# Reshaping a nanobody against a DUF2019 protein

The target is a DUF2019 domain-containing protein from Bacillales. Its site is mostly helical, with hydrophobic side chains bordered by acidic and polar ones. All structures and binding changes here come from computer prediction, with nothing measured at the bench.

Target sequence: MKNDELIEEYVSLIIEQGKAFEDANDKLNNKLDSRAEKIFEKISKSNQLKKMIMYLNHENDYVKFAVASKVYSFEPELSKEALKKVADGDSLLKMVVEITLNEINN

Starting nanobody: EVQLVESGGGLVQPGGSLRLSCAASGYITSSDPMGWYRQAPGKGREFVAAIITPDSISYADSVKGRFTISRDNSKNTVYLQMNSLRAEDTAVYYCAAVIRVGKIRLYWGQGTQVTVSS

Folding the sequences together gives this model.
Amino acid sequence: MKNDELIEEYVSLIIEQGKAFEDANDKLNNKLDSRAEKIFEKISKSNQLKKMIMYLNHENDYVKFAVASKVYSFEPELSKEALKKVADGDSLLKMVVEITLNEINN
Amino acid sequence: EVQLVESGGGLVQPGGSLRLSCAASGYITSSDPMGWYRQAPGKGREFVAAIITPDSISYADSVKGRFTISRDNSKNTVYLQMNSLRAEDTAVYYCAAVIRVGKIRLYWGQGTQVTVSS
Repeated sequence: MKNDELIEEYVSLIIEQGKAFEDANDKLNNKLDSRAEKIFEKISKSNQLKKMIMYLNHENDYVKFAVASKVYSFEPELSKEALKKVADGDSLLKMVVEITLNEINN
Repeated sequence: EVQLVESGGGLVQPGGSLRLSCAASGYITSSDPMGWYRQAPGKGREFVAAIITPDSISYADSVKGRFTISRDNSKNTVYLQMNSLRAEDTAVYYCAAVIRVGKIRLYWGQGTQVTVSS
């Protein structure tokens, strides 16, 4: 329960960051990115990285993208699958994810 | 420090055509993806079309066959040819570019209004 609070805080920041990204609010986006990275460091230091794998299936595309980026080194196939789902949608991340997938597959 | 300037919007009758242009300036190269999103009144922005690489072009299902995206790399300009326009295409059209310097950033233009009405 307490350990899951860090991951839930991270996910909440990523959702907010996605809204800032959609609004082209670069200052807020950078601020939220910095806060999310600080929480991620705590997740990493507390050995909770594997718990993030389930968030590859999250409904929010920004969460899928952010988590895939963090767990790719040890779960590359699940991360690719999550990225393909983002690319199949019409989210604002579509251009970004399609580039990422093209680079991975080549 | 990337600036995107759209042009070519306007009022057109159903079935008509418009060609949008987006000129990019600043730290952008011909390998940086560019594309178009649109926002109808009261709705969020939605993807329209993008050139990801010279060999990878993507369209929203709602515009396939009617819209064509193209790019003039010598001018850092992307175009959206819109044919067979319908009332539901009415929106502010935004040019977008993805820049990968450090973090991935999505840059927006100011938008250009397209209105399809009798």

Numbering is sequential along each chain, with no antibody scheme. At the start, binder Y37, R45 and W108 meet target L92, while binder A50, I52 and V98 cover target M95. Binder R100 and K103 form salt bridges with target E103 and D33, respectively.

## 1. S56Y

Q: Binder S56, in CDR2, has no consistent partner on the target. What does tyrosine do here?

A: The mutant scores far above the start and becomes the current lead. Y56 hydrogen-bonds to target E98 and lies against E98 and N102, probably spanning a gap that serine cannot.

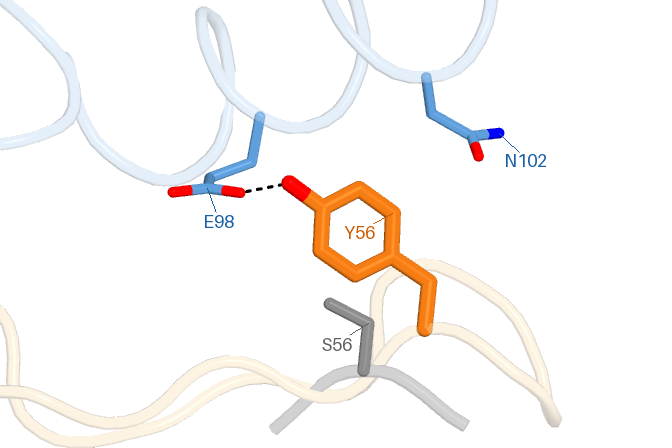
S56Y is shown with the old side chain gray, the new one orange, and target E98 and N102 blue. Each close-up shows one of several predicted models, with close polar atoms joined by dashes; some don't hold up in repeat predictions, and the text doesn't count them.

## 2. Y56Q

Q: Binder Y56 now engages target E98 and N102. What if it becomes glutamine?

A: The change is predicted to be very harmful. Q56 only grazes both residues, and binder I52 loses target I99. A flexible amide seems a poor substitute for the ring's broad surface.

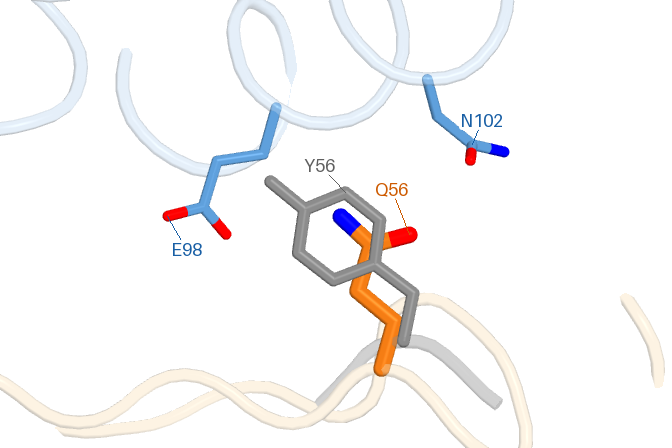
Y56Q appears beside target E98 and N102.

## 3. I52P

Q: Binder I52, in CDR2, rests on target E98 and I99. How does proline fare?

A: It scores far below the current lead, and the binder cannot be placed reliably. Proline may distort the backbone leading into the loop.

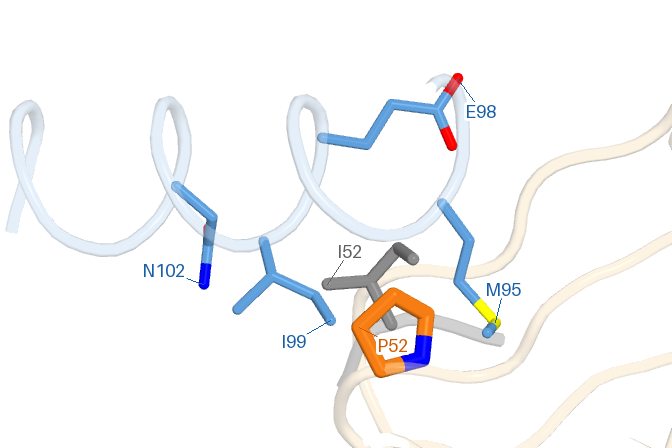
I52P is drawn with target M95, E98, I99 and N102.

## 4. Y56N

Q: What happens when asparagine replaces binder Y56 against target E98 and N102?

A: This mutant also falls far below the current lead. N56 hardly reaches either residue, and binder F47 loses target M95. The missing ring is again the likely cause.

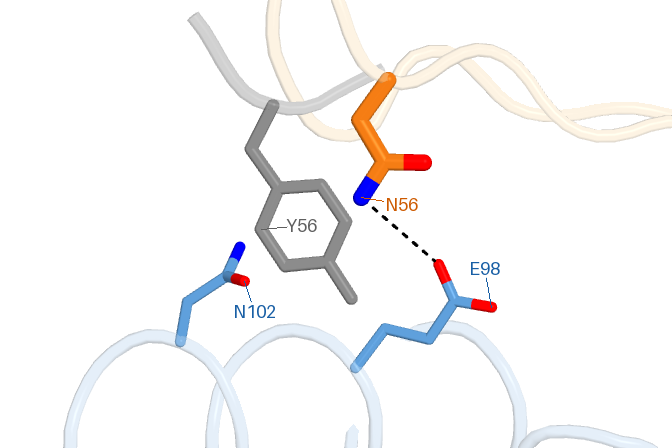
Y56N is shown near target E98 and N102.

## 5. A96Y

Q: Binder A96, at the base of CDR3, only brushes target M95. What does tyrosine bring?

A: Substantial harm is predicted, and no dependable binding arrangement emerges. There may be too little room for a ring.

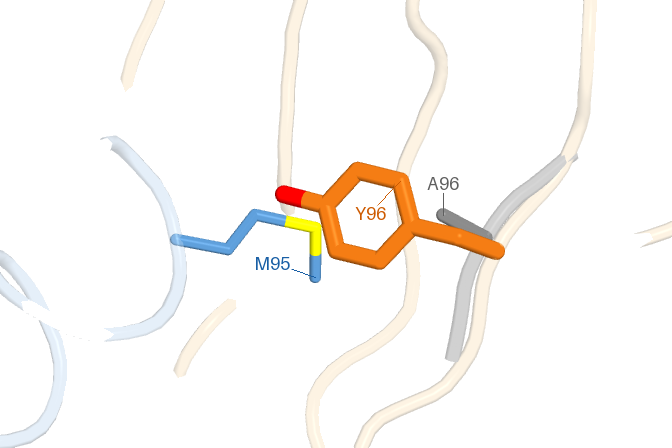
A96Y is overlaid on the earlier design's pose, beside target M95.

## 6. V98L

Q: Binder V98, in CDR3, contacts target M95 and I99. What follows from changing it to leucine?

A: The mutant scores level with the current lead and is not kept. L98 touches target M95 and V96, while binder R100 picks up target I99, apparently an even exchange.

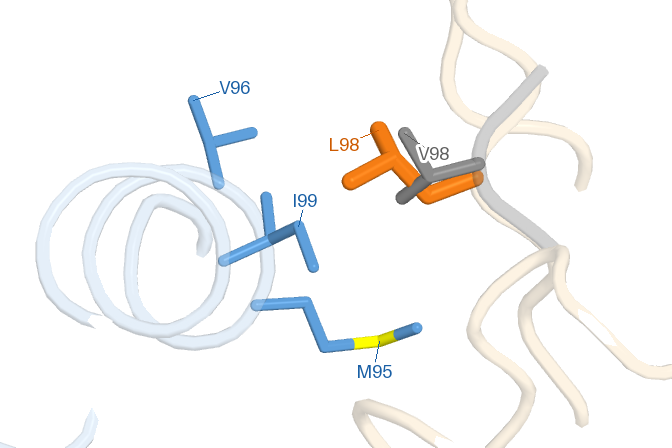
V98L appears among target M95, V96 and I99.

## 7. A96F

Q: Back at binder A96, on the fringe of target M95, how does phenylalanine do?

A: It scores far below the current lead, with no trustworthy placement. Since both rings fare badly, bulk is a likelier problem than tyrosine's hydroxyl.

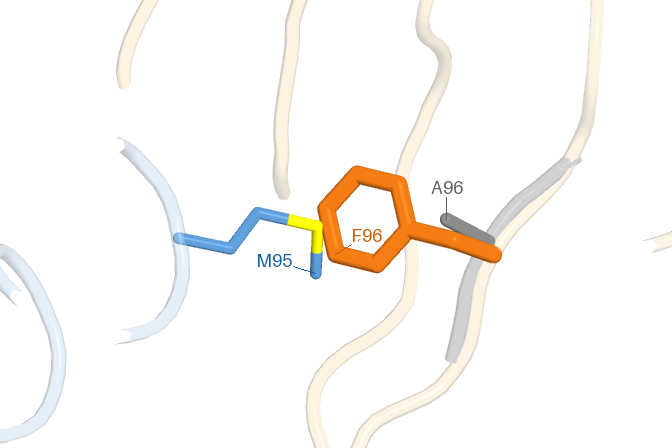
A96F is superimposed on the earlier design's pose, with target M95.

## 8. R105N

Q: Binder R105, in CDR3, hydrogen-bonds to target N30. What if it becomes asparagine?

A: The change is predicted to be very helpful and joins S56Y in the current lead. N105 itself makes only glancing contacts, but binder V101 gains target I99. Binder I104, originally on target V96, now sits among target Q17, F21, Y62, F65 and L93. Removing the long arginine probably lets CDR3 settle into this pocket.

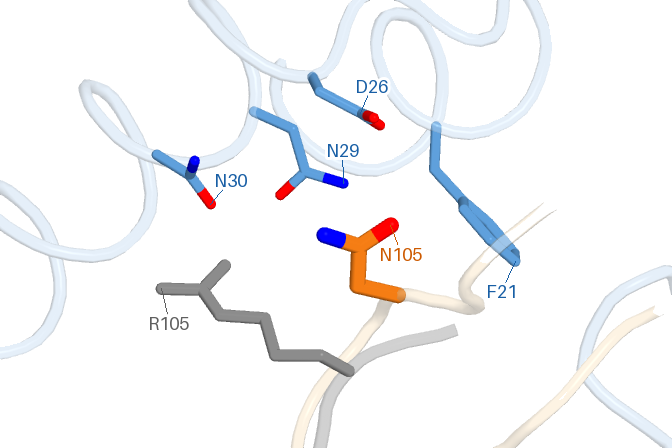
R105N is shown with target F21, D26, N29 and N30, the old binder laid onto the new pose.

## 9. I104V

Q: Binder I104 occupies that largely aromatic pocket and makes a backbone hydrogen bond to target N29. What does valine do?

A: The mutant scores far below the current lead. V104 lies on target V96 instead, and binder V101 loses target T100 and E103. One carbon shorter, valine seems unable to anchor the loop in the pocket.

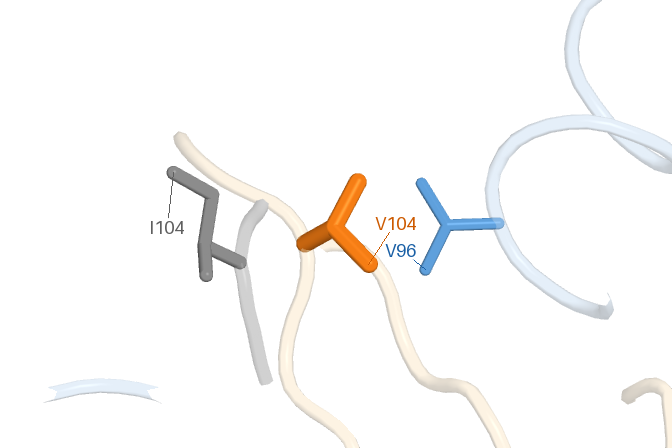
I104V is shown with target V96, the old binder laid onto the new pose.

## 10. I52F

Q: Binder I52 now touches target M95, E98 and I99. How does phenylalanine compare?

A: The change is predicted to be harmless, though it is not adopted. F52 retains target M95 and E98, while binder Y56 and S58 lose target E98. New contacts from binder N105 to target F21 and D26 may compensate.

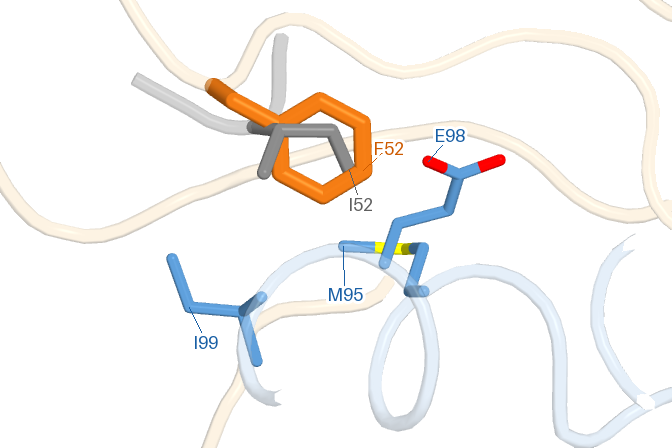
I52F is drawn against target M95, E98 and I99.

## 11. T53P

Q: Binder T53, in CDR2, skims target I99 and N102. What is the effect of proline?

A: It scores below the current lead. P53 stays marginal, while binder I52 loses target M95 and binder Y56 loses target E98. A stiffer loop may misplace these neighbors.

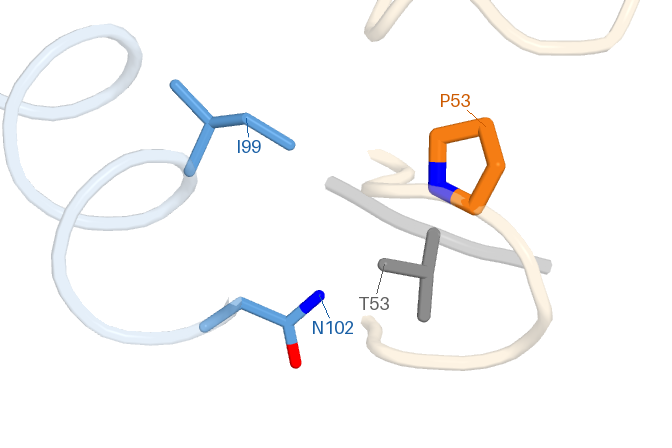
T53P appears with target I99 and N102.

## 12. Y56R

Q: In the current lead, binder Y56 leans on target E98. What about arginine?

A: The mutant scores about the same, and tyrosine stays. R56 scarcely meets target E98 or N102 and forms no salt bridge, so its contacts do not explain the tolerance. Perhaps this position matters less once CDR3 is anchored.

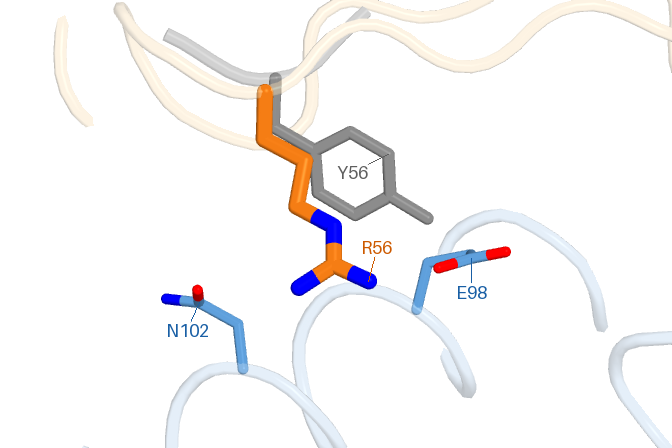
Y56R is pictured beside target E98 and N102.

## 13. I104W

Q: Binder I104 contacts target Q17, F21, Y62, F65 and L93. What happens with tryptophan?

A: The predicted harm is large. W104 reaches the pocket but lacks the contact with target L93 and the backbone bond to target N29. It is probably too bulky to seat the same way.

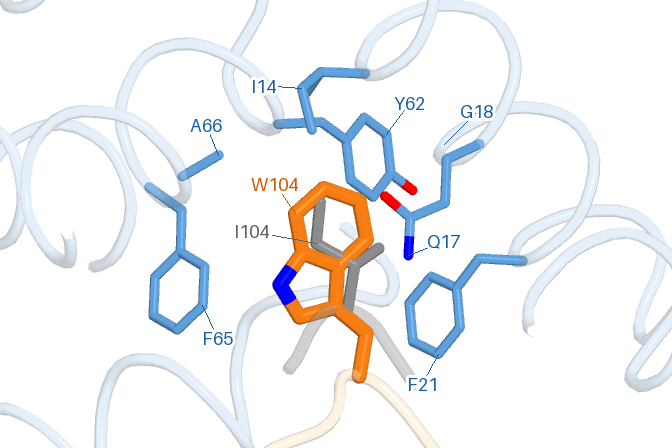
I104W is shown amid target I14, Q17, G18, F21, Y62, F65 and A66.

## 14. V98A

Q: Binder V98 now rests on target M95 and V96. What does alanine do here?

A: This mutant scores above the current lead and replaces it. A98 makes little contact, but binder I52 and Y56 gain target N102, and binder N105 settles against target N29. The smaller side chain may let both loops fit more closely.

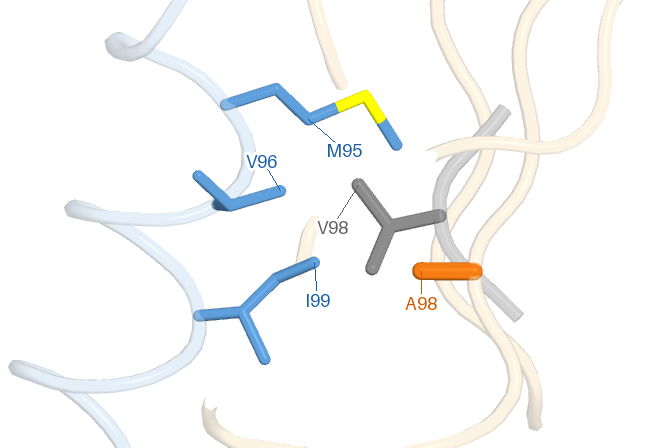
V98A is drawn with target M95, V96 and I99.

## 15. N105R

Q: Binder N105 touches and hydrogen-bonds to target N29. What if arginine returns?

A: The reversal is predicted to be harmful. R105 forms a salt bridge with target D26, but binder W108 loses target F21. A compact fit seems to matter more here than pairing charges.

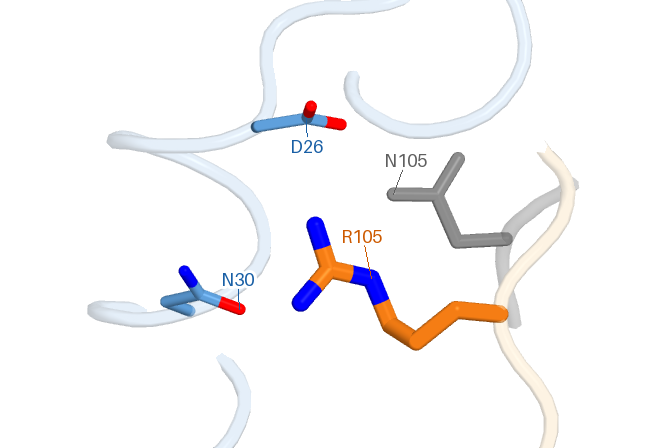
N105R is shown with target D26 and N30, the old binder laid onto the new pose.

## 16. G35F

Q: Binder G35, in CDR1, has only faint contact with target M95. How does phenylalanine fare?

A: It lands far below the current lead. F35 reaches target M95 and I99, but binder Y37 loses its hydrogen bond to the target M95 backbone, and binder A50 and F47 lose target M95 and K94, respectively. The ring probably wedges the surfaces apart.

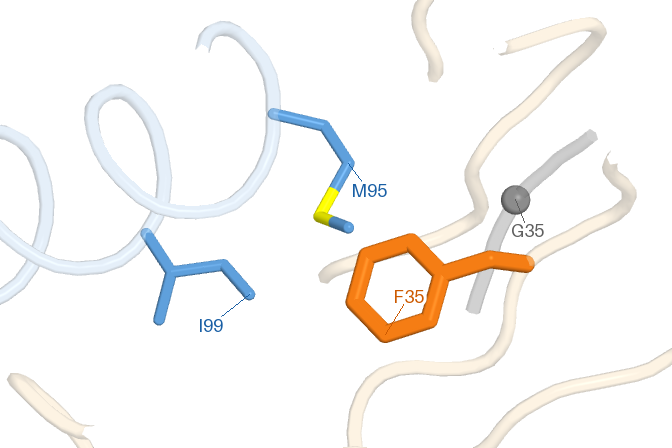
G35F appears next to target M95 and I99.

## 17. G35Y

Q: What does tyrosine do in place of binder G35, at the edge of target M95?

A: The change is predicted to be very harmful, and the binder's position is left uncertain. Crowding is plausible, as with phenylalanine.

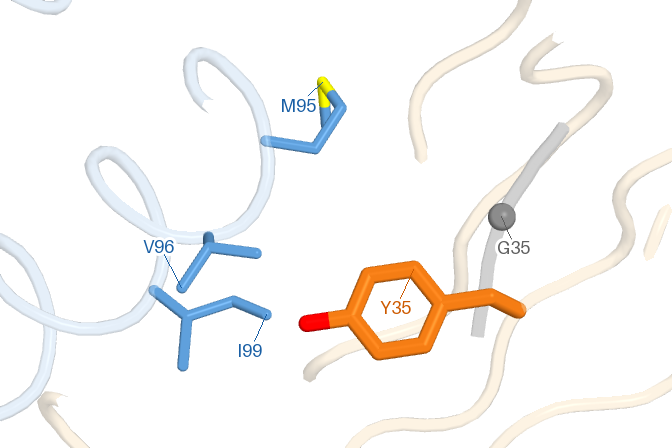
G35Y is pictured with target M95, V96 and I99.

## What the target wants

The best design carries S56Y, R105N and V98A. It scores far above the start, with a confidently predicted interface.

Final nanobody: EVQLVESGGGLVQPGGSLRLSCAASGYITSSDPMGWYRQAPGKGREFVAAIITPDYISYADSVKGRFTISRDNSKNTVYLQMNSLRAEDTAVYYCAAAIRVGKINLYWGQGTQVTVSS

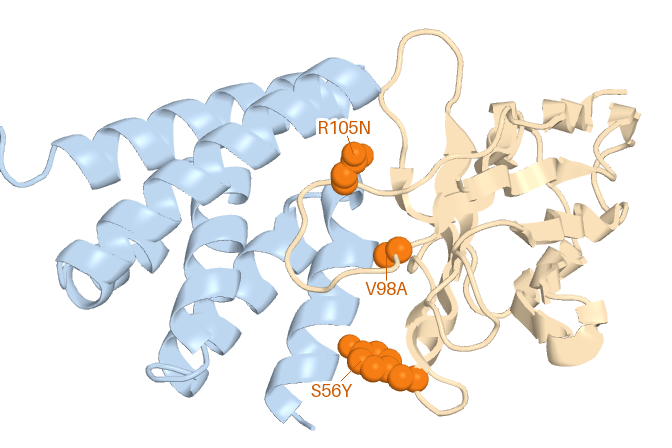
The final complex shows the target in pale blue, the binder in pale orange and the changed side chains as orange spheres.

The predictions favor a binder that covers two hydrophobic areas. The target pocket formed by I14, Q17, F21, Y62 and F65 prefers isoleucine at binder position 104 over smaller valine or larger tryptophan. The target stretch bearing L92, M95 and I99 is covered by binder P33, Y37, F47, A50, V101, L106 and W108. Facing target M95, small residues are favored: glycine at binder position 35 and alanine at 96 and 98.

Around the polar rim, the predictions favor binder N105 against target N29 and binder Y56 against target E98 and N102, with arginine tolerated at 56 in a later lead. Binder position 52 accepts isoleucine or phenylalanine. Binder K103 pairs with target D33 and E37, though no mutant tests its importance.

The binder changes predicted to be worth avoiding are aromatic rings at 35 and 96, proline at 52 and 53, amide side chains at 56, and arginine at 105.